Scientist: The target is RNA 2',3'-cyclic phosphodiesterase from Dyella: MSTSGFPAAQVEPSGLPAAVRAQTHRLFFALMPDDATRHEINHAAALVQQQHPWLRARWVRPERFHATLNFLGDFPAMPGQVLEQAMAAAQSMHAAPFAWTLDYAASFHGREPPCVLRGSHVPEALLALWQNMHTALVETGLHLRNERQFTPHVTLAYGRHELPAETPVTPIVWQVGHFVLIHNLVGKGQYRILGSWPLSGQSA

The starting design is a minibinder of 78 residues: SVDPYRERFERQAEEARAVLAKLPRGSRERRQIIEITIAALESQAARLRRSPVGGERAARRLLREIERAVERLRRLRR

The predicted pose of the binder on its target:
């Protein structure tokens, strides 16, 4: 299955046994919320769940809430050179902190439609962060899949059904002050933070 | 300004109240919403305390209101 160009929140269900020889190491850059923002996101998720029990969804644990920036790939083993290139790209990044407001829930389409939080306005700084990281990664020599569209979101759940419409939530103002490199061993439910980089001028 | 913190508190409290009003007293779902709302309000209070405006008189007043709301929710928890 192709993982390029799609939100990283569409992680395949973890149904494969641990003894499967072909383990998948997933690497991606992401934004991870601070404790207060994480609790606000979880509160929104709980309210959506209670208002839409018919979704019959698998809800993401709050510790795993994130918004994917740049997907690096799926690999059969930790890809040492890709990791070095990703670290170099991240070290070269300079961006100011910014606010990102999540104010509605919606579903993406698919086999297990993700229920996601989104913002009705995507800050220019967020788009720039995504584009500049892509450029920095390419400059290290990485060959990334051509991502034609960036759809920033936080996945709350994977459902059997879709929300029928965009569903307003109490706005969550996320003060974005850093980004991370995540290693996910698919099927094991383990995220590792391989690196964390502050946005310069860390105000707010 | 304290205004964004007050607005968020008031919206979250009202949204939670509306959902709780629809849930049976003593139900697991009601208890879950209460617990998650408490966690969100406590985190907002901590954020306000650490903010540049956290020492202002308006912020201290809002913090007391949040603490009272949390206490009311704890009593509803059973």

Where do they meet?

Colleague: Binder helices 1 and 2 lie against a helical stretch of the target from A36 to Q50, and against its loop and strand residues T170 to V173. Every structure and binding outcome here is computed rather than measured. Each trial alters the binder and is compared with the reference, the best design so far.

Scientist: Trial 1 is E to R at position 29, in helix 2, where the glutamate rests against target Q50. What happens?

Colleague: Predicted binding is improved, and R29 joins the reference. It hydrogen-bonds to target Q49, Q50 and the backbone of A46. Its reach and hydrogen-bond donors probably suit this polar patch, although binder R8 and R47 lose salt bridges to target E40 and D34, respectively.

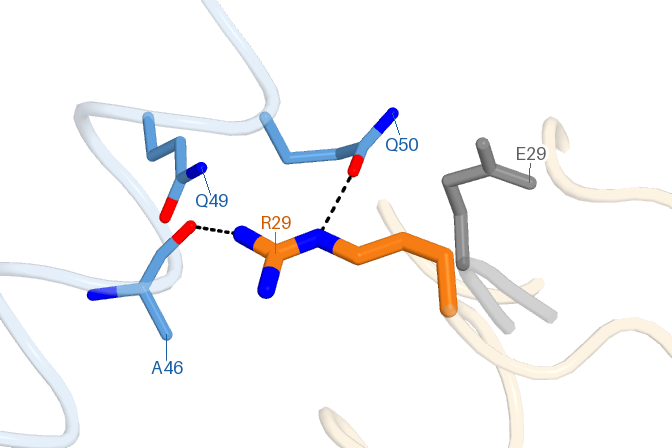
E to R at position 29, with the old side chain gray, the new one orange, and target A46, Q49 and Q50 blue. Here and below, any dashes link polar atoms that lie close in one sampled model; the text counts only contacts that most of the models share.

Scientist: Trial 2 pairs I to S at position 36 with R to F at position 47, both in helix 2. The isoleucine touches target N42, H43 and A46, while the arginine hydrogen-bonds to target T37 and forms a salt bridge with E40.

Colleague: Predicted binding is greatly reduced, with no reliable placement of the binder. Lost nonpolar packing, lost charge pairing or both could be responsible.

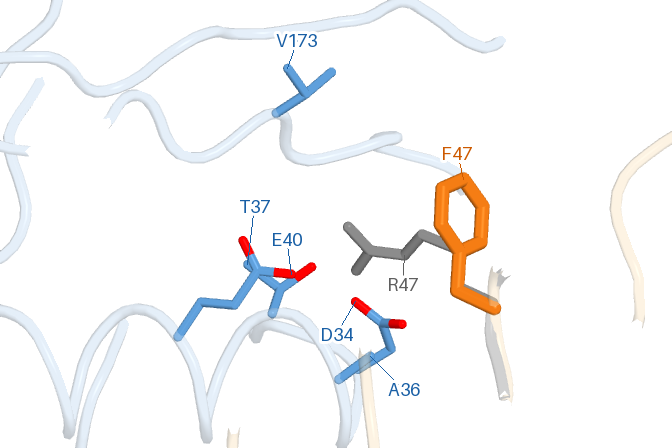
R to F at position 47, overlaid on the earlier pose, with target D34, A36, T37, E40 and V173.

Scientist: Trial 3 is R to Y at position 29, replacing the hydrogen-bond partner of target A46, Q49 and Q50.

Colleague: This sharply reduces predicted binding and leaves the pose uncertain. A rigid ring probably cannot reproduce the bonds of a flexible arginine.

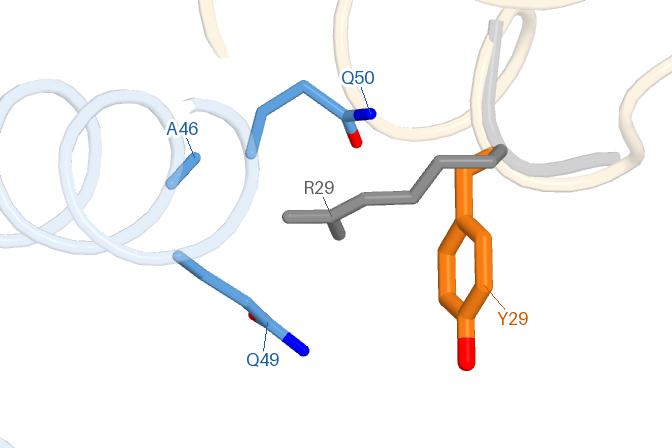
R to Y at position 29, overlaid on the earlier pose, with target A46, Q49 and Q50.

Scientist: What about trial 4, E to T at position 15? This helix 1 glutamate lies against target L47 and hydrogen-bonds to T170.

Colleague: Predicted binding is much reduced, and no dependable complex emerges. Threonine may be too short to span those residues, and it is less favorable in a helix.

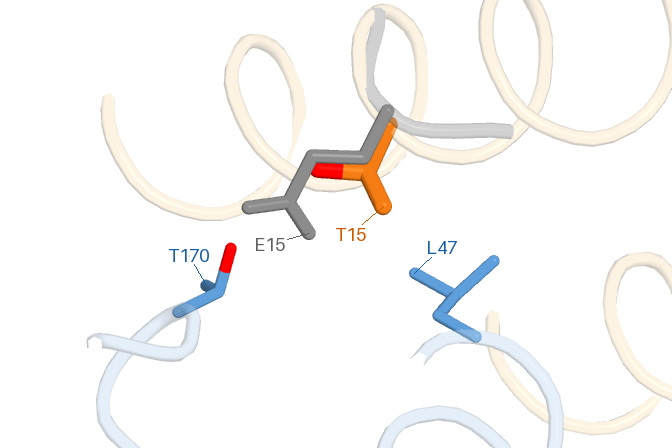
E to T at position 15, overlaid on the earlier pose, with target L47 and T170.

Scientist: Trial 5 is R to Q at position 29, again replacing the arginine bonded to target A46, Q49 and Q50.

Colleague: Predicted binding is reduced, so arginine stays. Glutamine simply rests against target Q50, suggesting that polarity without arginine's reach or charge is not enough to keep those bonds.

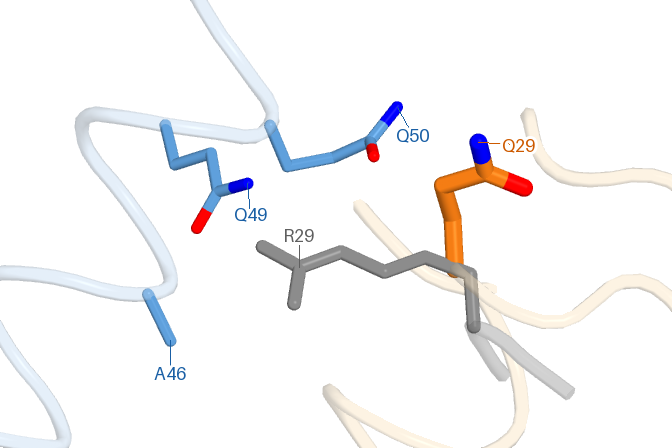
R to Q at position 29, with target A46, Q49 and Q50.

Scientist: Trial 6 combines Q to Y at position 12, in helix 1, with S to A at position 43, in helix 2. The glutamine touches and hydrogen-bonds to target H43. The serine touches target A36 and hydrogen-bonds to H39.

Colleague: Together they improve predicted binding, and both are carried forward. Y12 lies against target H43, and A43 against target A36. Both old hydrogen bonds disappear, as does one from binder T37 to target H43. Aromatic packing or alanine's preference for helices may compensate, but their contributions cannot be separated.

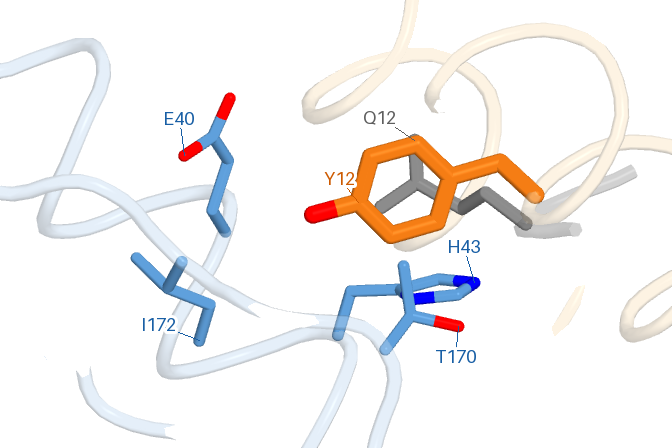
Q to Y at position 12, with target E40, H43, T170 and I172.

Scientist: Trial 7 is I to T at position 36, where the isoleucine sits against target H43 and A46.

Colleague: There is a large reduction in predicted binding, and the binder has no clear placement. Threonine is also branched, but smaller and polar, so this spot seems to need nonpolar bulk.

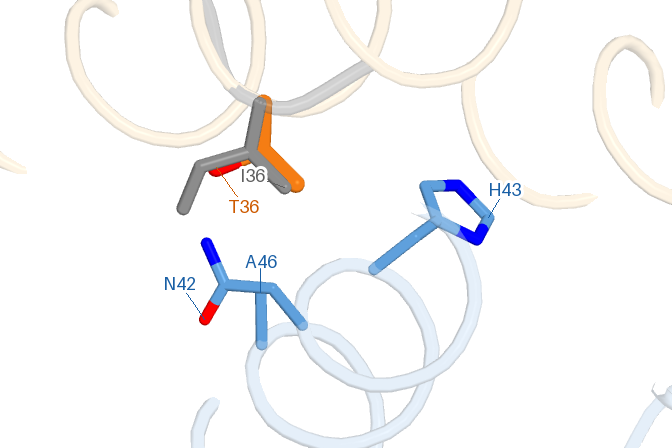
I to T at position 36, overlaid on the earlier pose, with target N42, H43 and A46.

Scientist: Trial 8 makes R to Y at position 29 in the updated reference, whose arginine hydrogen-bonds to target Q49 and Q50.

Colleague: Again predicted binding is greatly reduced, with no trustworthy pose. Tyrosine's apparent mismatch persists despite the substitutions elsewhere.

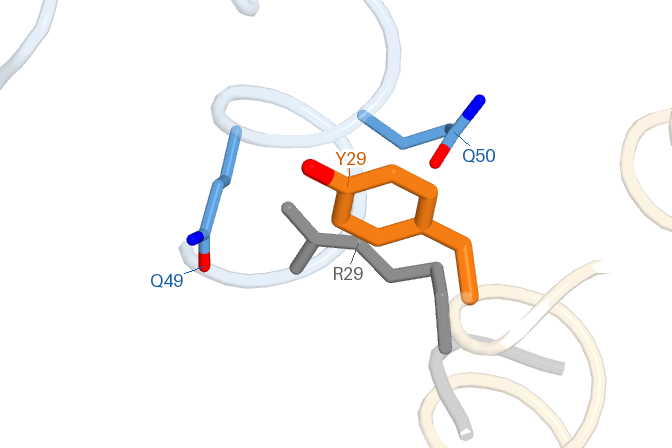
R to Y at position 29, with target Q49 and Q50.

Scientist: And trial 9, T to D at position 37? That helix 2 threonine touches target H43.

Colleague: Predicted binding is severely reduced, and the arrangement of the complex is unresolved. One possible cost is partly burying a charge beside the packing around target H43.

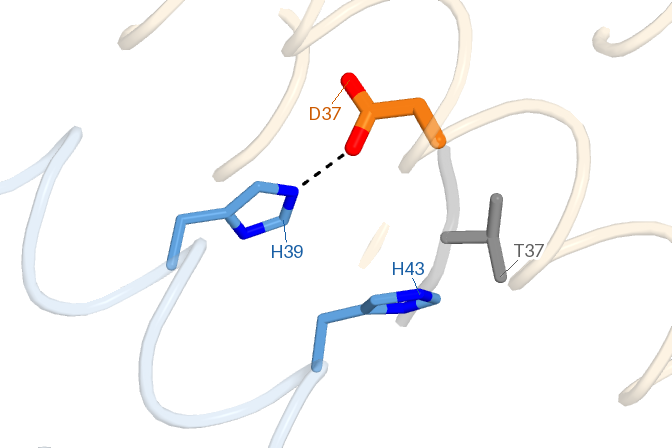
T to D at position 37, with target H39 and H43.

Scientist: Trial 10 is A to D at position 39, also in helix 2, where the alanine touches target H39.

Colleague: Predicted binding is greatly improved, and D39 enters the reference. It still touches target H39, while binder Q44 gains a hydrogen bond to target E40. A carboxylate may interact favorably with the histidine, though the contacts do not fully explain so large a gain.

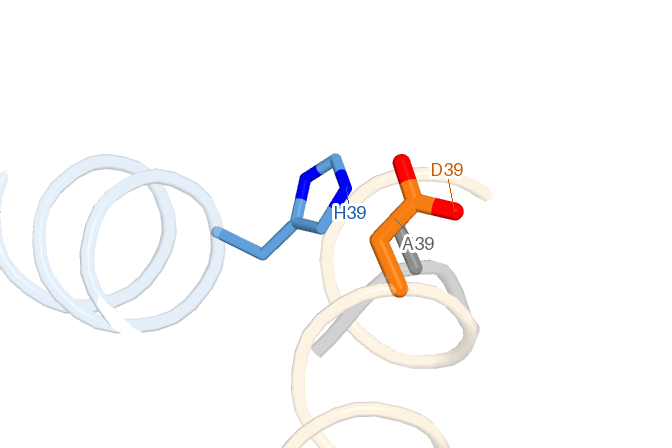
A to D at position 39, with target H39.

Scientist: Trial 11 is R to E at position 29. In this reference, the arginine hydrogen-bonds to target Q50.

Colleague: Restoring the starting residue reduces predicted binding. Glutamate makes no lasting contact with the target, consistent with this site favoring a long hydrogen-bond donor.

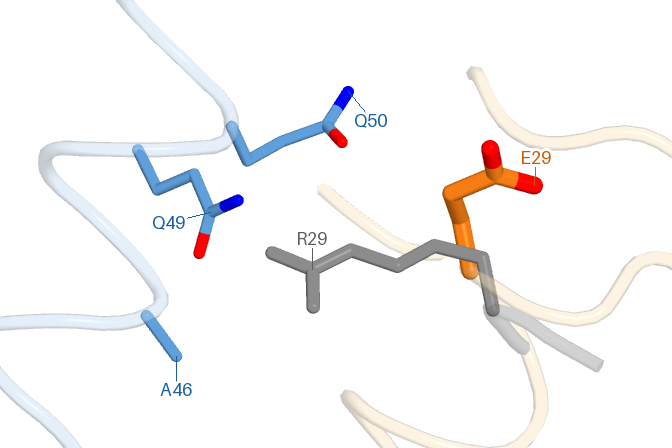
R to E at position 29, with target A46, Q49 and Q50.

Scientist: Trial 12 is Q to Y at position 44, the helix 2 glutamine that hydrogen-bonds to target E40.

Colleague: Predicted binding is heavily reduced, and the binder cannot be placed with confidence. The ring may be too bulky for this polar spot.

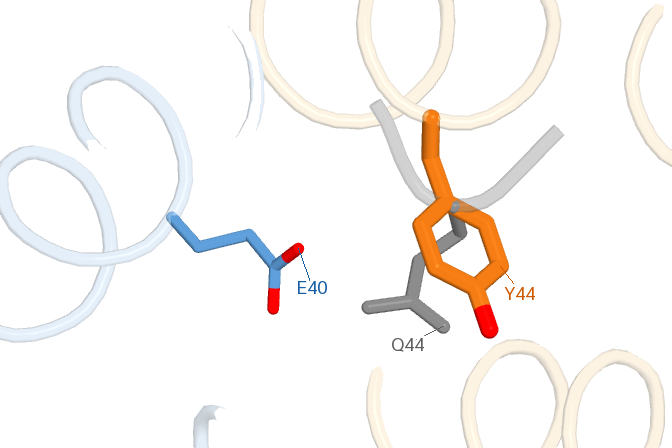
Q to Y at position 44, with target E40.

Scientist: In trial 13, R to M at position 50 replaces a helix 2 arginine that grazes target D34. How does it fare?

Colleague: Predicted binding is essentially unchanged, and the reference stays. Methionine finds no stable partner, suggesting a peripheral position. Binder Q44 also loses its bond to target E40, so that bond may be dispensable.

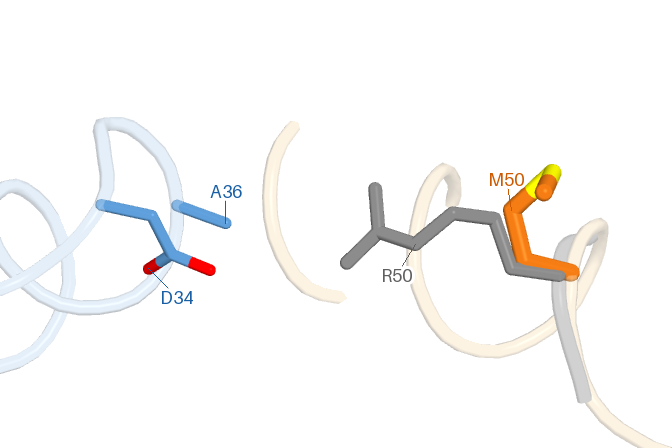
R to M at position 50, with target D34 and A36.

Scientist: Trial 14 is Q to R at position 44, starting from the glutamine hydrogen-bonded to target E40.

Colleague: The substitution reduces predicted binding, even though arginine forms a salt bridge with target E40. Binder R8, Y12 and V19 also gain contacts, while binder E15 loses its packing against target L47. The larger side chain may shift the interface, but the contacts give no clear explanation.

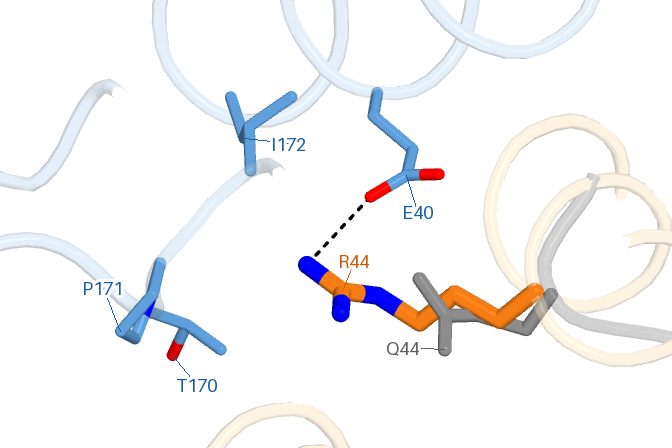
Q to R at position 44, with target E40, T170, P171 and I172.

Scientist: Trial 15 is V to L at position 19, in helix 1, where the valine touches target Q50.

Colleague: With leucine, predicted binding is improved, and this becomes the reference. L19 reaches target L47 as well as Q50, probably filling the space better. Binder R8 gains a salt bridge to target E40 and a hydrogen bond to the P171 backbone, and binder E15 now touches target H43.

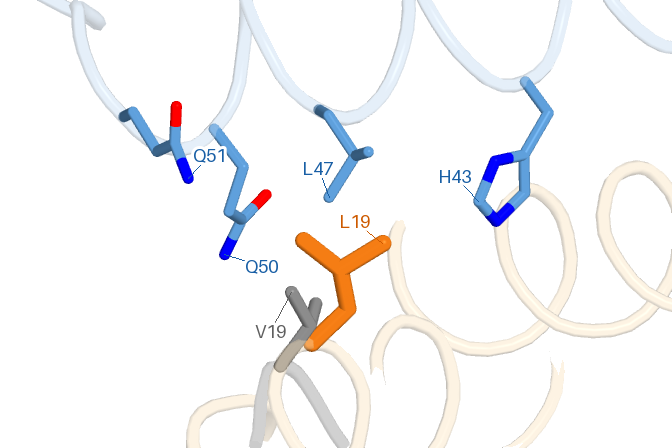
V to L at position 19, with target H43, L47, Q50 and Q51.

Scientist: Trial 16 is Y to G at position 12. The tyrosine lies against target E40, H43 and T170.

Colleague: Predicted binding is drastically reduced, leaving no credible pose. Glycine probably leaves a gap in the interface and may also loosen helix 1.

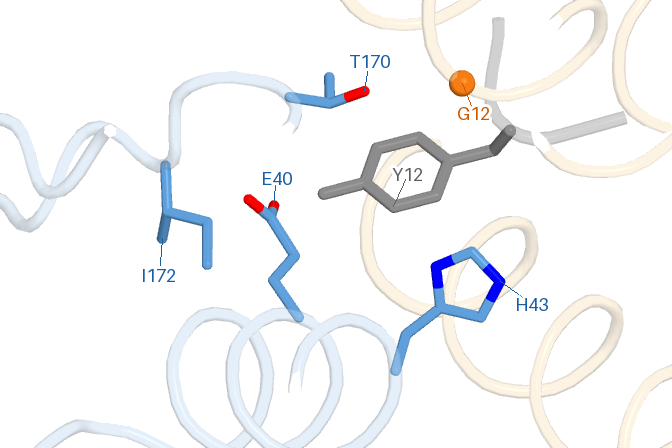
Y to G at position 12, with target E40, H43, T170 and I172.

Scientist: Trial 17 is R to Y at position 47. The arginine touches target A36, pairs with E40, and hydrogen-bonds to T37 and the V173 backbone.

Colleague: A large reduction in predicted binding follows, and the binder's placement is uncertain. Tyrosine lacks the positive charge and multiple donors that this network likely needs.

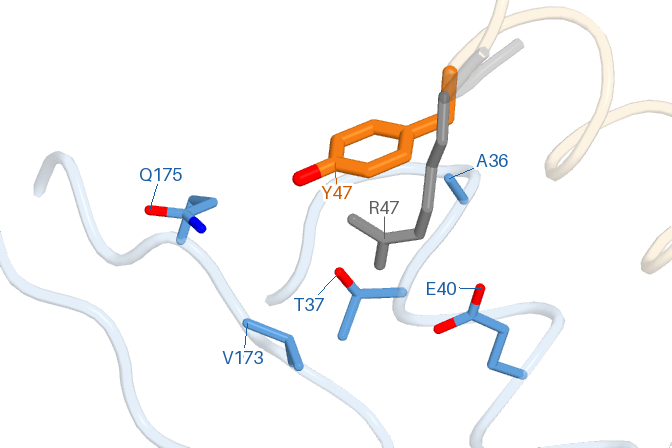
R to Y at position 47, overlaid on the earlier pose, with target A36, T37, E40 and V173.

Scientist: Trial 18 is E to D at position 15, where the glutamate touches target H43 and L47 and hydrogen-bonds to T170.

Colleague: Predicted binding is reduced. Aspartate keeps the contacts with target H43 and T170 but misses L47. Binder R8 loses its links to target E40 and P171, and binder R47 its contact with target A36. As with threonine, a shorter reach is the likely problem.

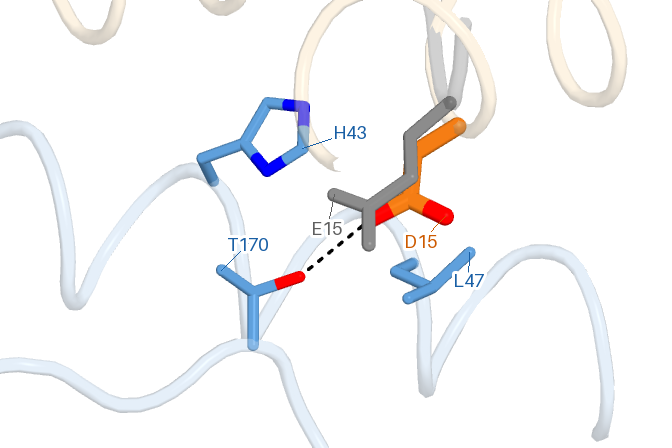
E to D at position 15, with target H43, L47 and T170.

Scientist: Which design ranks best overall?

Colleague: The one from trial 15, whose predicted binding is greatly improved over the start, with a confidently modelled interface. It carries Y12, L19, R29, D39 and A43: SVDPYRERFERYAEEARALLAKLPRGSRRRRQIIEITIDALEAQAARLRRSPVGGERAARRLLREIERAVERLRRLRR

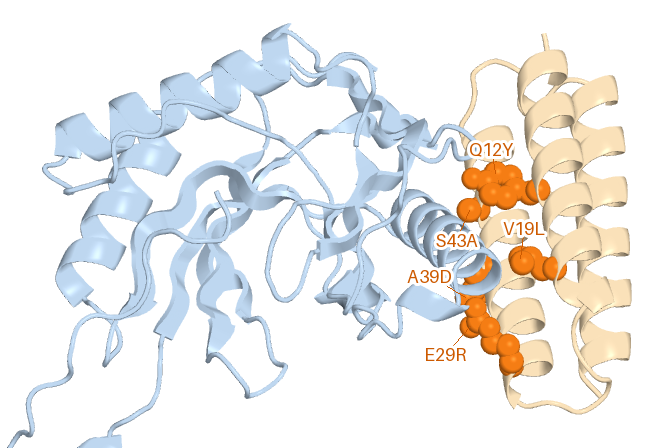
The final complex, with the target pale blue, the binder pale orange, and side chains that differ from the start as orange spheres.

Scientist: What does this target want from a binder?

Colleague: The predictions favor close packing around target H43, A46 and L47, supplied by an aromatic residue at binder position 12, leucine at 19 and isoleucine at 36. Long charged side chains surround that center: binder E15 spans target L47 and T170, binder R29 reaches the patch at target Q49 and Q50, and binder R47 links target T37, E40 and V173. They also favor aspartate at position 39, beside target H39, and glutamine at 44. Alanine fits at 43, though its own contribution is unknown, and position 50 appears to matter little.

The predictions argue against shortening position 15, removing the side chain at 12, or placing a small polar residue at 36 or aspartate at 37. They also disfavor tyrosine at 29, 44 or 47, glutamine or glutamate at 29, and arginine at 44, where even an added salt bridge comes with reduced predicted binding.